# Fitting a helical minibinder to glycine cleavage system H protein

A phenylalanine on one strand of bacterial glycine cleavage system H protein marks this site, an aromatic ring set among valines and charged side chains. The binder, 63 residues long, meets it with two helices and an N-terminal loop. Every structure here is predicted, and every outcome is calculated from those models rather than measured.

Target: MSYPADYKYTKEHEWISVDGAKGLVGITDYAQNSLGDIVFVDLPKVGDKVEAGKIFGSVESVKAVSDLYSPVTGTVTEVNETLKDAPEKINADANATWMLKVDVSDAAELNGLLSAADYEKFVSEETGH

Starting binder: SPPPRSRAERIEYSRERMAASERAGEALRRAAGGNVTEEDREKLRRYQEMYDESAAELAELLR

Folding the sequences together gives this model.
């Protein structure tokens, strides 16, 4: 379970990869492992607005449904349509399987997200009882 | 939270979820190749539940 060093993370187990104003959003390897076999994803449409810390969609597995929370505020510029037919791509490689592309409207919001090191610590603390 | 879904968006969601649950069931049966385990049957029951929930919602939306 690796967490790419250049991604930023939420406590709700989403990642964002930023290149300029463009953000790719997905869920972490920890999240897909916790969910199990993913069957369905419910994602917004191109042009929809997302808001930092608010629900933008959901992911459904054989055993659970989990809400998806946006890491940033912005406008959806692309949705990964392959996930309609092949949501299991998330299980195969969560770090490489983006769900949304977002035009990030407030780059300062990235400063409130967890680094890979802080996210790894966060996950270890949740599992270290 | 996101805005409430329109009737058209709820219809689309229900149809997509029905299709996804059907694909998952077909893929599982194909992979099992006649050797359906109890774990496989539990997953198939979950896929059927997903399908039935969305089919019932779709029927209500189309009335």
């Amino acid at each position: 379970m690796s967490y790419p060093a250049d991604y930023k993370y939420t406590k709700e187990h989403e990642w964002i990869s930023v290149d300029g104003a463009k953000g790719l959003v997905g869920i972490t390897d920890y999240a897909q492992n916790s969910l199990g076999d993913i069957v369905f994803v419910d994602l917004p449409k191109v042009g929809d607005k997302v808001e930092a810390g608010k629900i933008f969609g959901s992911v459904e597995s054989v055993k659970a449904v989990s809400d998806l929370y946006s890491p940033v505020t912005g406008t959806v510029t692309e949705v990964n349509e392959t996930l309609k037919d092949a949501p299991e791509k998330i299980n195969a490689d969560a770090n490489a399987t983006w769900m949304l592309k977002v035009d990030v409207s407030d780059a300062a919001e990235l400063n409130g997200l967890l680094s890979a090191a802080d996210y790894e610590k966060f996950v270890s603390e949740e599992t270290g009882h | 939270s996101p805005p409430p879904r329109s009737r058209a968006e709820r219809i689309e969601y229900s149809r997509e979820r029905m299709a996804a649950s059907e694909r998952a069931g077909e893929a599982l049966r194909r992979a099992a190749g006649g050797n359906v385990t109890e774990e496989d049957r539990e997953k198939l029951r979950r896929y059927q539940e997903m399908y039935d929930e969305s089919a019932a919602e779709l029927a209500e939306l189309l009335r």

That phenylalanine is the target's F40. The binder's first helix (including positions 12 to 27) runs across it, while the second (including 38 to 50) faces the target's V39 and V62. Each round changes the parent, the best design so far. Changed residues are always the binder's, and the partners they touch are the target's.

## Round 1: E16H and A24V

In the first helix, E16 packs against F40 and forms a salt bridge with K84, while A24 grazes V39. The modelled interface deteriorates sharply. H16 rests against F40 and K84, and V24 packs on V39, but the bridge is gone. Removing negative charge beside K84 may contribute, as may the branched valine, which fits helices less well than alanine.

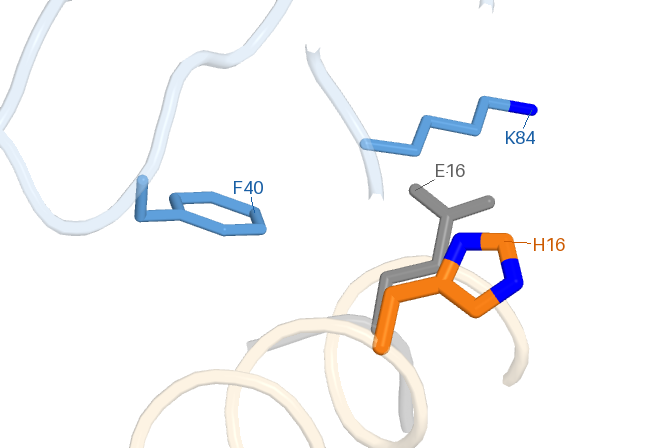
E16H beside the target's F40 and K84, with the old side chain gray, the new one orange and target residues blue. Each close-up shows one of several predicted models, with close polar atoms joined by dashes; some don't hold up in repeat predictions, and the text doesn't count them.

## Round 2: E12R, E16R and S21G

E12 pairs with K45, E16 with K84, and S21 brushes V39. Predicted affinity is lower. R12 and G21 hold no steady contact, although the binder's E9 picks up K45 and its A24 packs on V39. R16 touches F40 and hydrogen-bonds to the V41 backbone, but presses a positive charge against K84, a likely penalty.

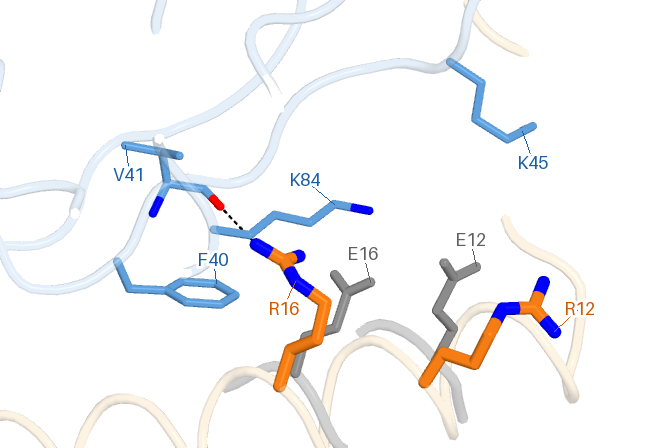
E16R and E12R with the target's F40, V41, K45 and K84.

## Round 3: E12T and Y47G

E12 bridges to K45, and Y47 lies against V39 and V62. This variant is expected to be a much weaker binder, and its position on the target is uncertain. Glycine removes the ring covering those valines and may loosen the helix, while threonine cannot supply the charge.

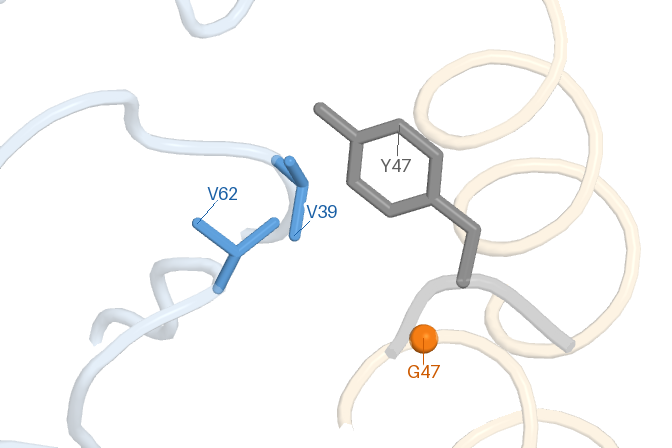
Y47G with the target's V39 and V62.

## Round 4: E16Q and R17L

Both old residues flank F40, with E16 pairing with K84 and R17 with E60. Predicted affinity falls steeply, and the model finds no reliable placement. Neutral side chains could still cover the ring, but would forfeit the charge matching around it.

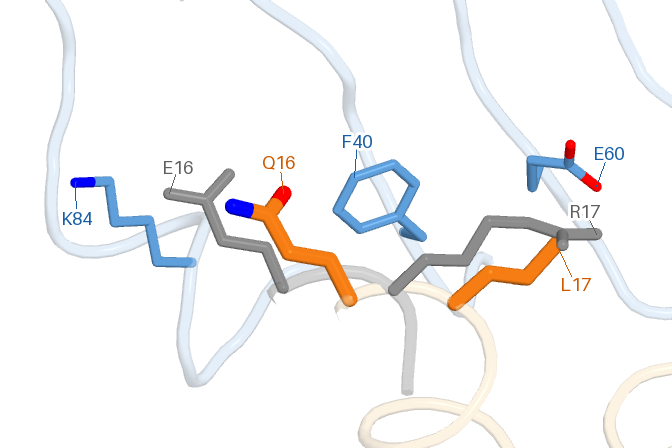
R17L and E16Q near the target's F40, E60 and K84.

## Round 5: R17S, A20L and M50E

R17 and A20 touch F40, R17 also bridges to E60, and M50 packs on V39 and E60. The modelled interface deteriorates badly, leaving the docking unresolved. Plausibly E60 is poorly served by losing a positive partner and gaining an acidic neighbour. Leucine may also crowd F40.

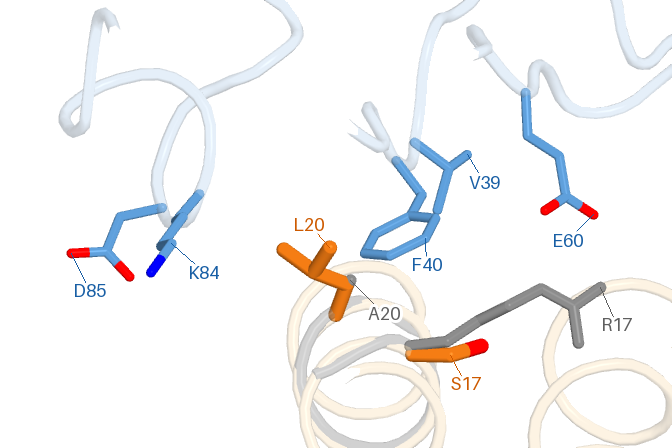
A20L and R17S laid onto the parent's pose, with the target's V39, F40, E60, K84 and D85.

## Round 6: Y13W, E16H and A20V

Y13, E16 and A20 all line F40, with Y13 also reaching D42 and E16 reaching K84. The expected result is a far weaker binder, with no dependable pose. Extra bulk at 13 and 20 may keep the helix from seating.

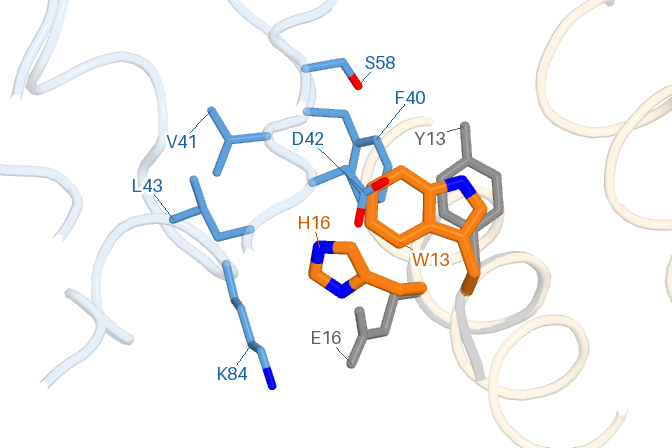
Y13W and E16H on the parent's pose, among the target's F40, V41, D42, L43, S58 and K84.

## Round 7: R17F, A20F and K43R

R17 and A20 sit on F40, and R17 and K43 pair with E60 and D37 respectively. Predicted affinity is much lower, and the binder's placement is doubtful. K43R keeps its charge, so I suspect the new rings, which could crowd F40 and offer E60 no charged partner.

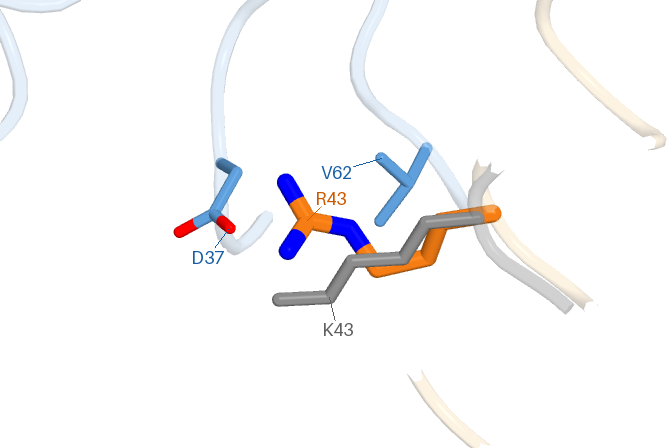
K43R superimposed on the parent's pose, near the target's D37 and V62.

## Round 8: Y47F and M50Y

In the second helix, Y47 covers V39 and V62, and M50 touches V39 and E60. The modelled interface deteriorates severely, with no trustworthy arrangement. A rigid tyrosine may not fit where flexible methionine does, though losing the Y47 hydroxyl could matter too.

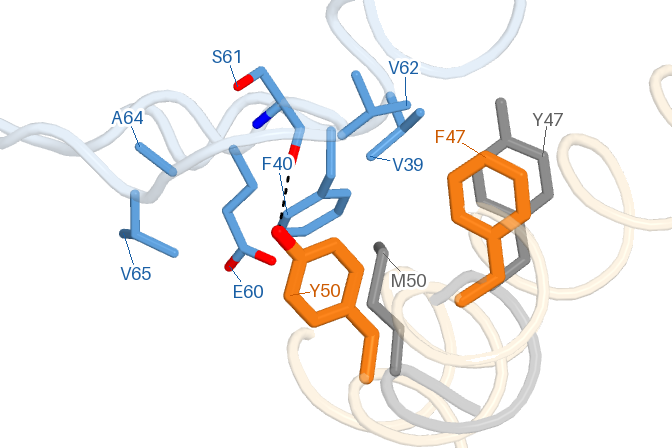
M50Y and Y47F with the target's V39, F40, E60, S61, V62, A64 and V65.

## Round 9: R5I, E12R and R23G

R5, in the loop, pairs with D42, and E12 with K45. R23 bridges to D85 and hydrogen-bonds to the K84 backbone. Predicted affinity drops a long way, and the pose becomes uncertain. Charge pairs are removed along the length of the interface, which probably explains it.

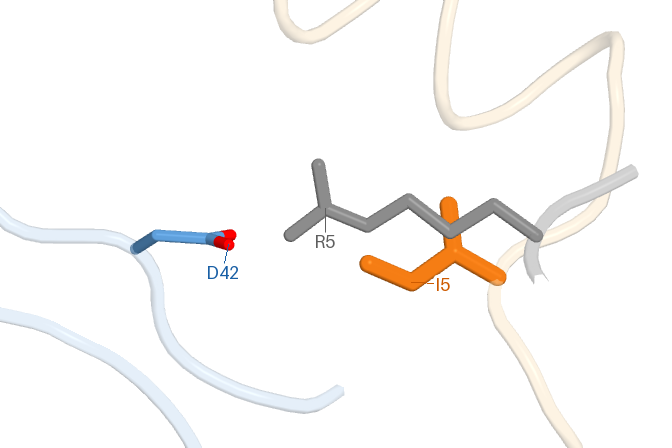
R5I placed on the parent's pose beside the target's D42.

## Round 10: S1A, R5Y and A20F

S1 has no lasting contact, R5 pairs with D42, and A20 sits against F40. This is expected to be a much weaker binder, and the model cannot place it with confidence. Both the lost charge and a large ring in alanine's space are plausible causes.

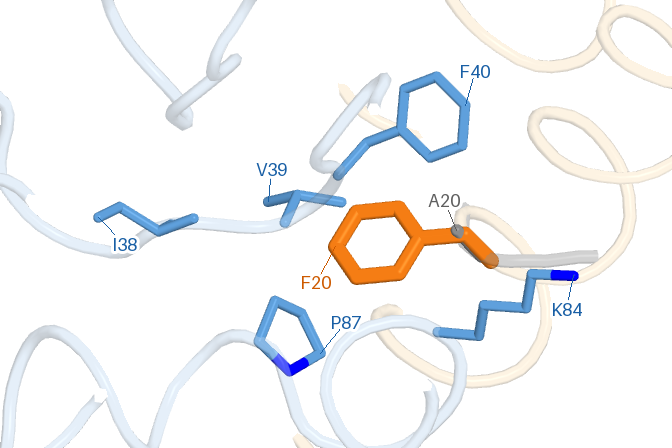
A20F overlaid on the parent's pose, with the target's I38, V39, F40, K84 and P87.

## Round 11: R5Q, R23E and Y47F

R5 and R23 pair with D42 and D85, while Y47 covers V39 and V62. The modelled interface deteriorates greatly, and no convincing pose emerges. An acid at 23 would probably repel D85, and glutamine cannot balance D42. The effect of Y47F remains entangled with these.

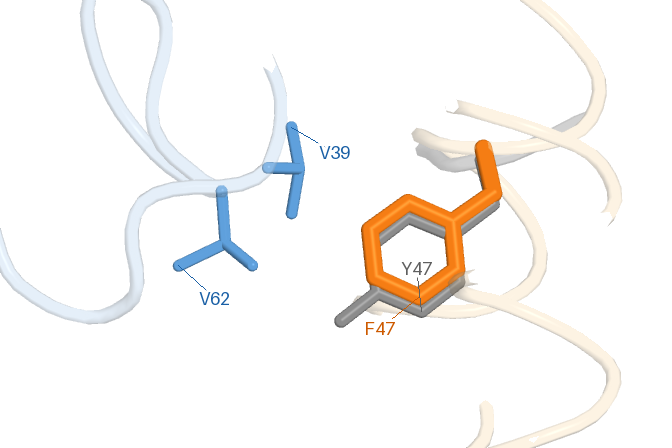
Y47F next to the target's V39 and V62.

## Round 12: Y13M and M50I

Y13 packs on F40 and D42, and M50 on V39 and E60. Predicted affinity is lower. M13 keeps both partners, but I50 loses V39, perhaps for lack of reach. Elsewhere, the binder's P2 leaves I55, E12 loses K45, and its E53 comes close to the like-charged E60, suggesting a small shift in seating.

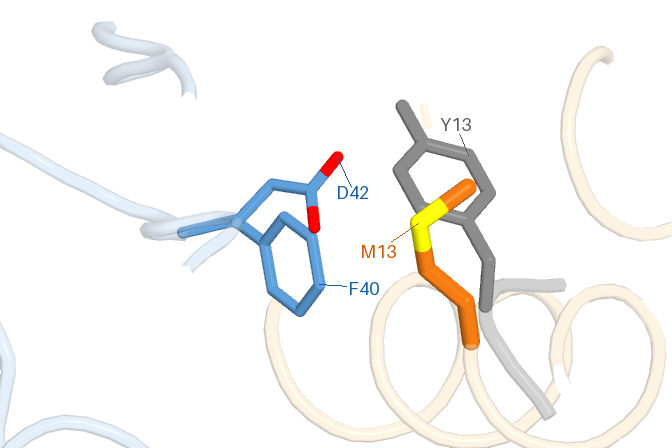
Y13M against the target's F40 and D42.

## Round 13: P2W, E12Y and E16I

P2 rests on I55, while E12 and E16 pair with K45 and K84. The variant is expected to be a far weaker binder, and its docking is unclear. Greasier side chains apparently do not compensate for the acids, and tryptophan may also reshape the loop.

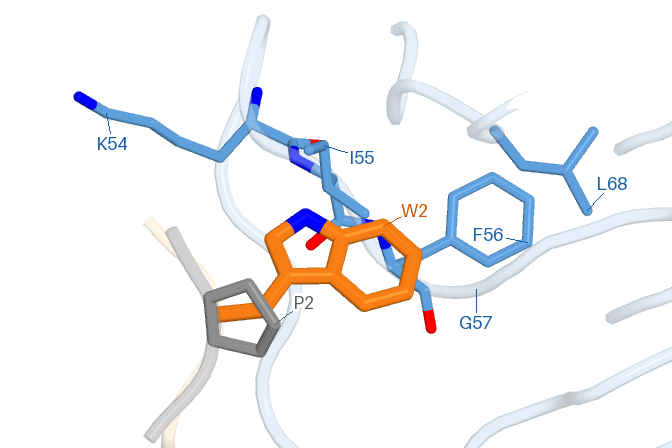
P2W laid onto the parent's pose, with the target's K54, I55, F56, G57 and L68.

## Round 14: E12F and R17N

E12 bridges to K45, and R17 to E60 while lying along F40. Predicted affinity is much lower, with no settled pose. Neither replacement is charged, and asparagine is probably too short to play arginine's double role.

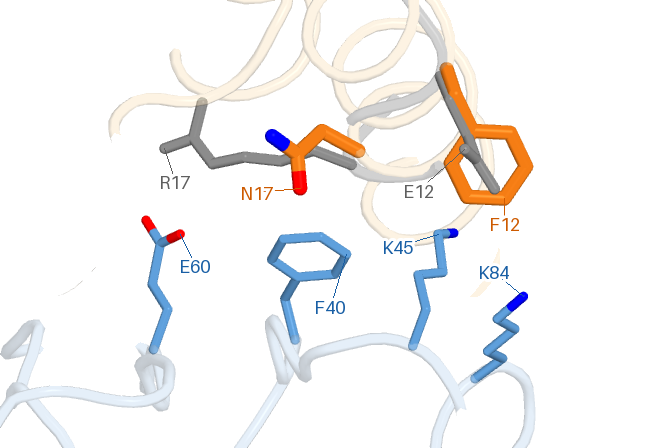
R17N and E12F on the parent's pose, near the target's F40, K45, E60 and K84.

## Round 15: E16F, R17M and Y47M

E16 and R17 flank F40 and pair with K84 and E60, while Y47 covers the valines. The modelled interface deteriorates markedly, and the placement is unreliable. A wholly hydrophobic rim around F40 may leave the neighbouring target charges unsatisfied, and the ring at 47 is lost as well.

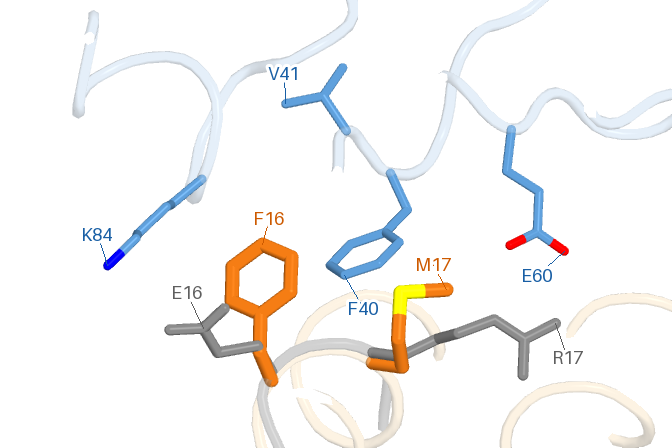
E16F and R17M overlaid on the parent's pose, with the target's F40, V41, E60 and K84.

## Round 16: E12Y and E16A

These glutamates face K45 and K84, and E16 also touches F40. Predicted affinity falls far below the parent's, and the model settles on no clear docking. Removing both acids opposite the lysines is the simplest explanation.

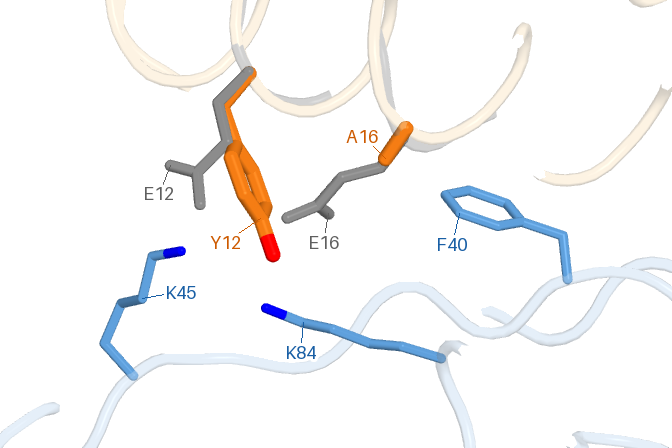
E16A and E12Y with the target's F40, K45 and K84.

## Round 17: E16D, A27K and E38D

E16 touches F40 and bridges to K84, whereas A27 and E38 make no steady contact. The modelled interface improves, and this design becomes the parent. K27 forms a salt bridge with E88 and a hydrogen bond to the D85 backbone, and the binder's R23 now packs on D85. D38 stays out of contact.

D16 keeps F40 and its negative charge but loses the bridge to K84, so that bridge is dispensable, at least here. The lysine's reach to an acidic helix is the likeliest gain, though no variant isolates it.

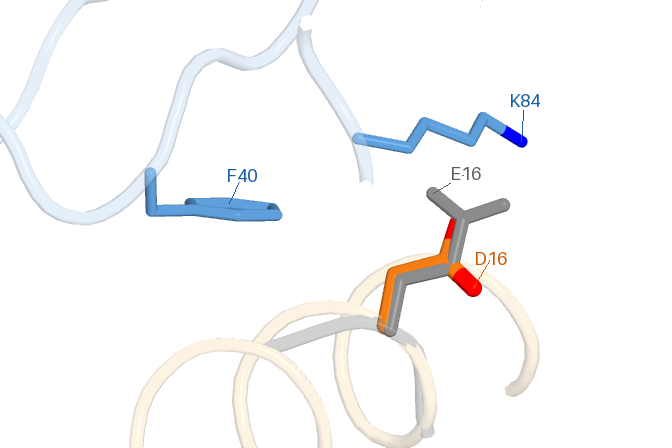
E16D beside the target's F40 and K84.

## Round 18: R5K and S21T

R5 pairs with D42, and S21 skims V39. The result is expected to be a stronger binder, and both changes pass into the new parent. K5 keeps the salt bridge and T21 still only brushes V39, so the contacts do not explain the gain.

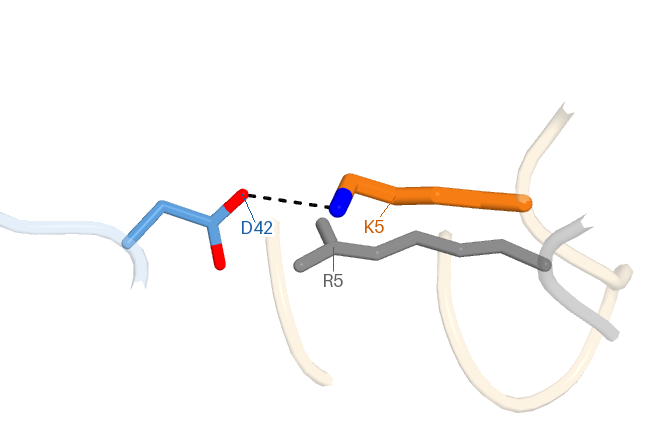
R5K with the target's D42.

## Round 19: S1A and K5Y

In this parent, S1 grazes I55 and K5 pairs with D42. The modelled interface deteriorates sharply, so the parent stays. A1 brushes I55 and D67, Y5 holds no steady contact, and the binder's P2 slips off I55. The positive charge at 5 probably tethers the loop, which fits the poor showing of every variant with a neutral residue there.

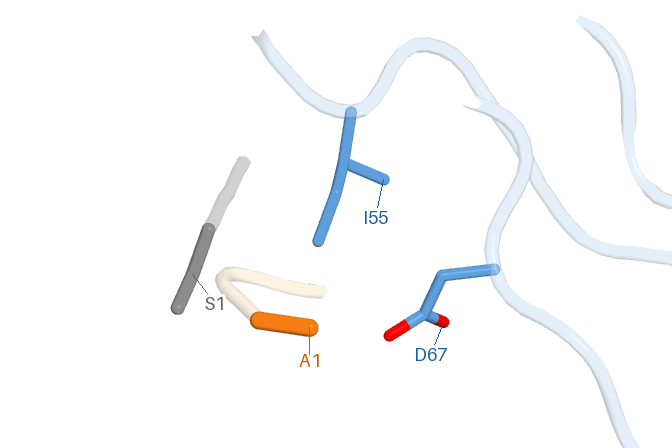
S1A near the target's I55 and D67.

## The best design

The design from round 18 is the best overall, carrying R5K, E16D, S21T, A27K and E38D. Its predicted affinity is far higher than the starting binder's, and its interface is modelled with confidence.

Final binder: SPPPKSRAERIEYSRDRMAATERAGEKLRRAAGGNVTDEDREKLRRYQEMYDESAAELAELLR

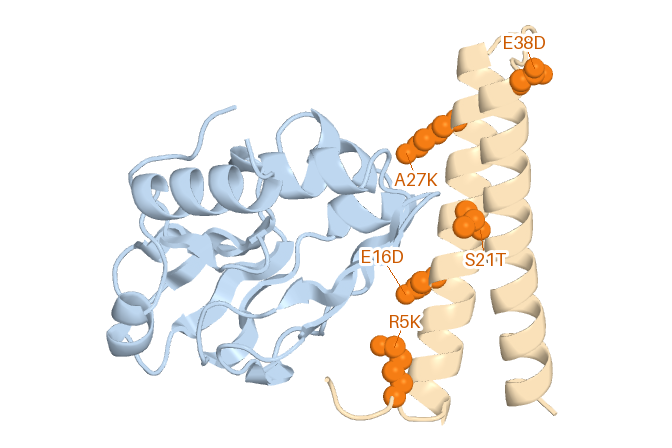
The final complex, with the target pale blue, the binder pale orange and side chains that differ from the start as orange spheres.

## What this target wants

The predictions favor a close-fitting centre. The target's F40 is covered by the binder's Y13, D16, R17 and small A20. The target's V39 takes A24, Y47 and flexible M50, while its V62 takes Y47 and R46, which also hydrogen-bonds to the backbone there. P2 rests on the target's I55.

Around that centre they favor matched charges: positive binder residues at 5, 17, 23, 27 and 43, facing the target's D42, E60, D85, E88 and D37, and acids at 12 and 16, toward its K45 and K84.

They disfavor enlarging A20, replacing Y47 or M50, trading charged residues for hydrophobic ones, and bringing like charges together. Since every change came with others, these are patterns across variants rather than effects established for single residues.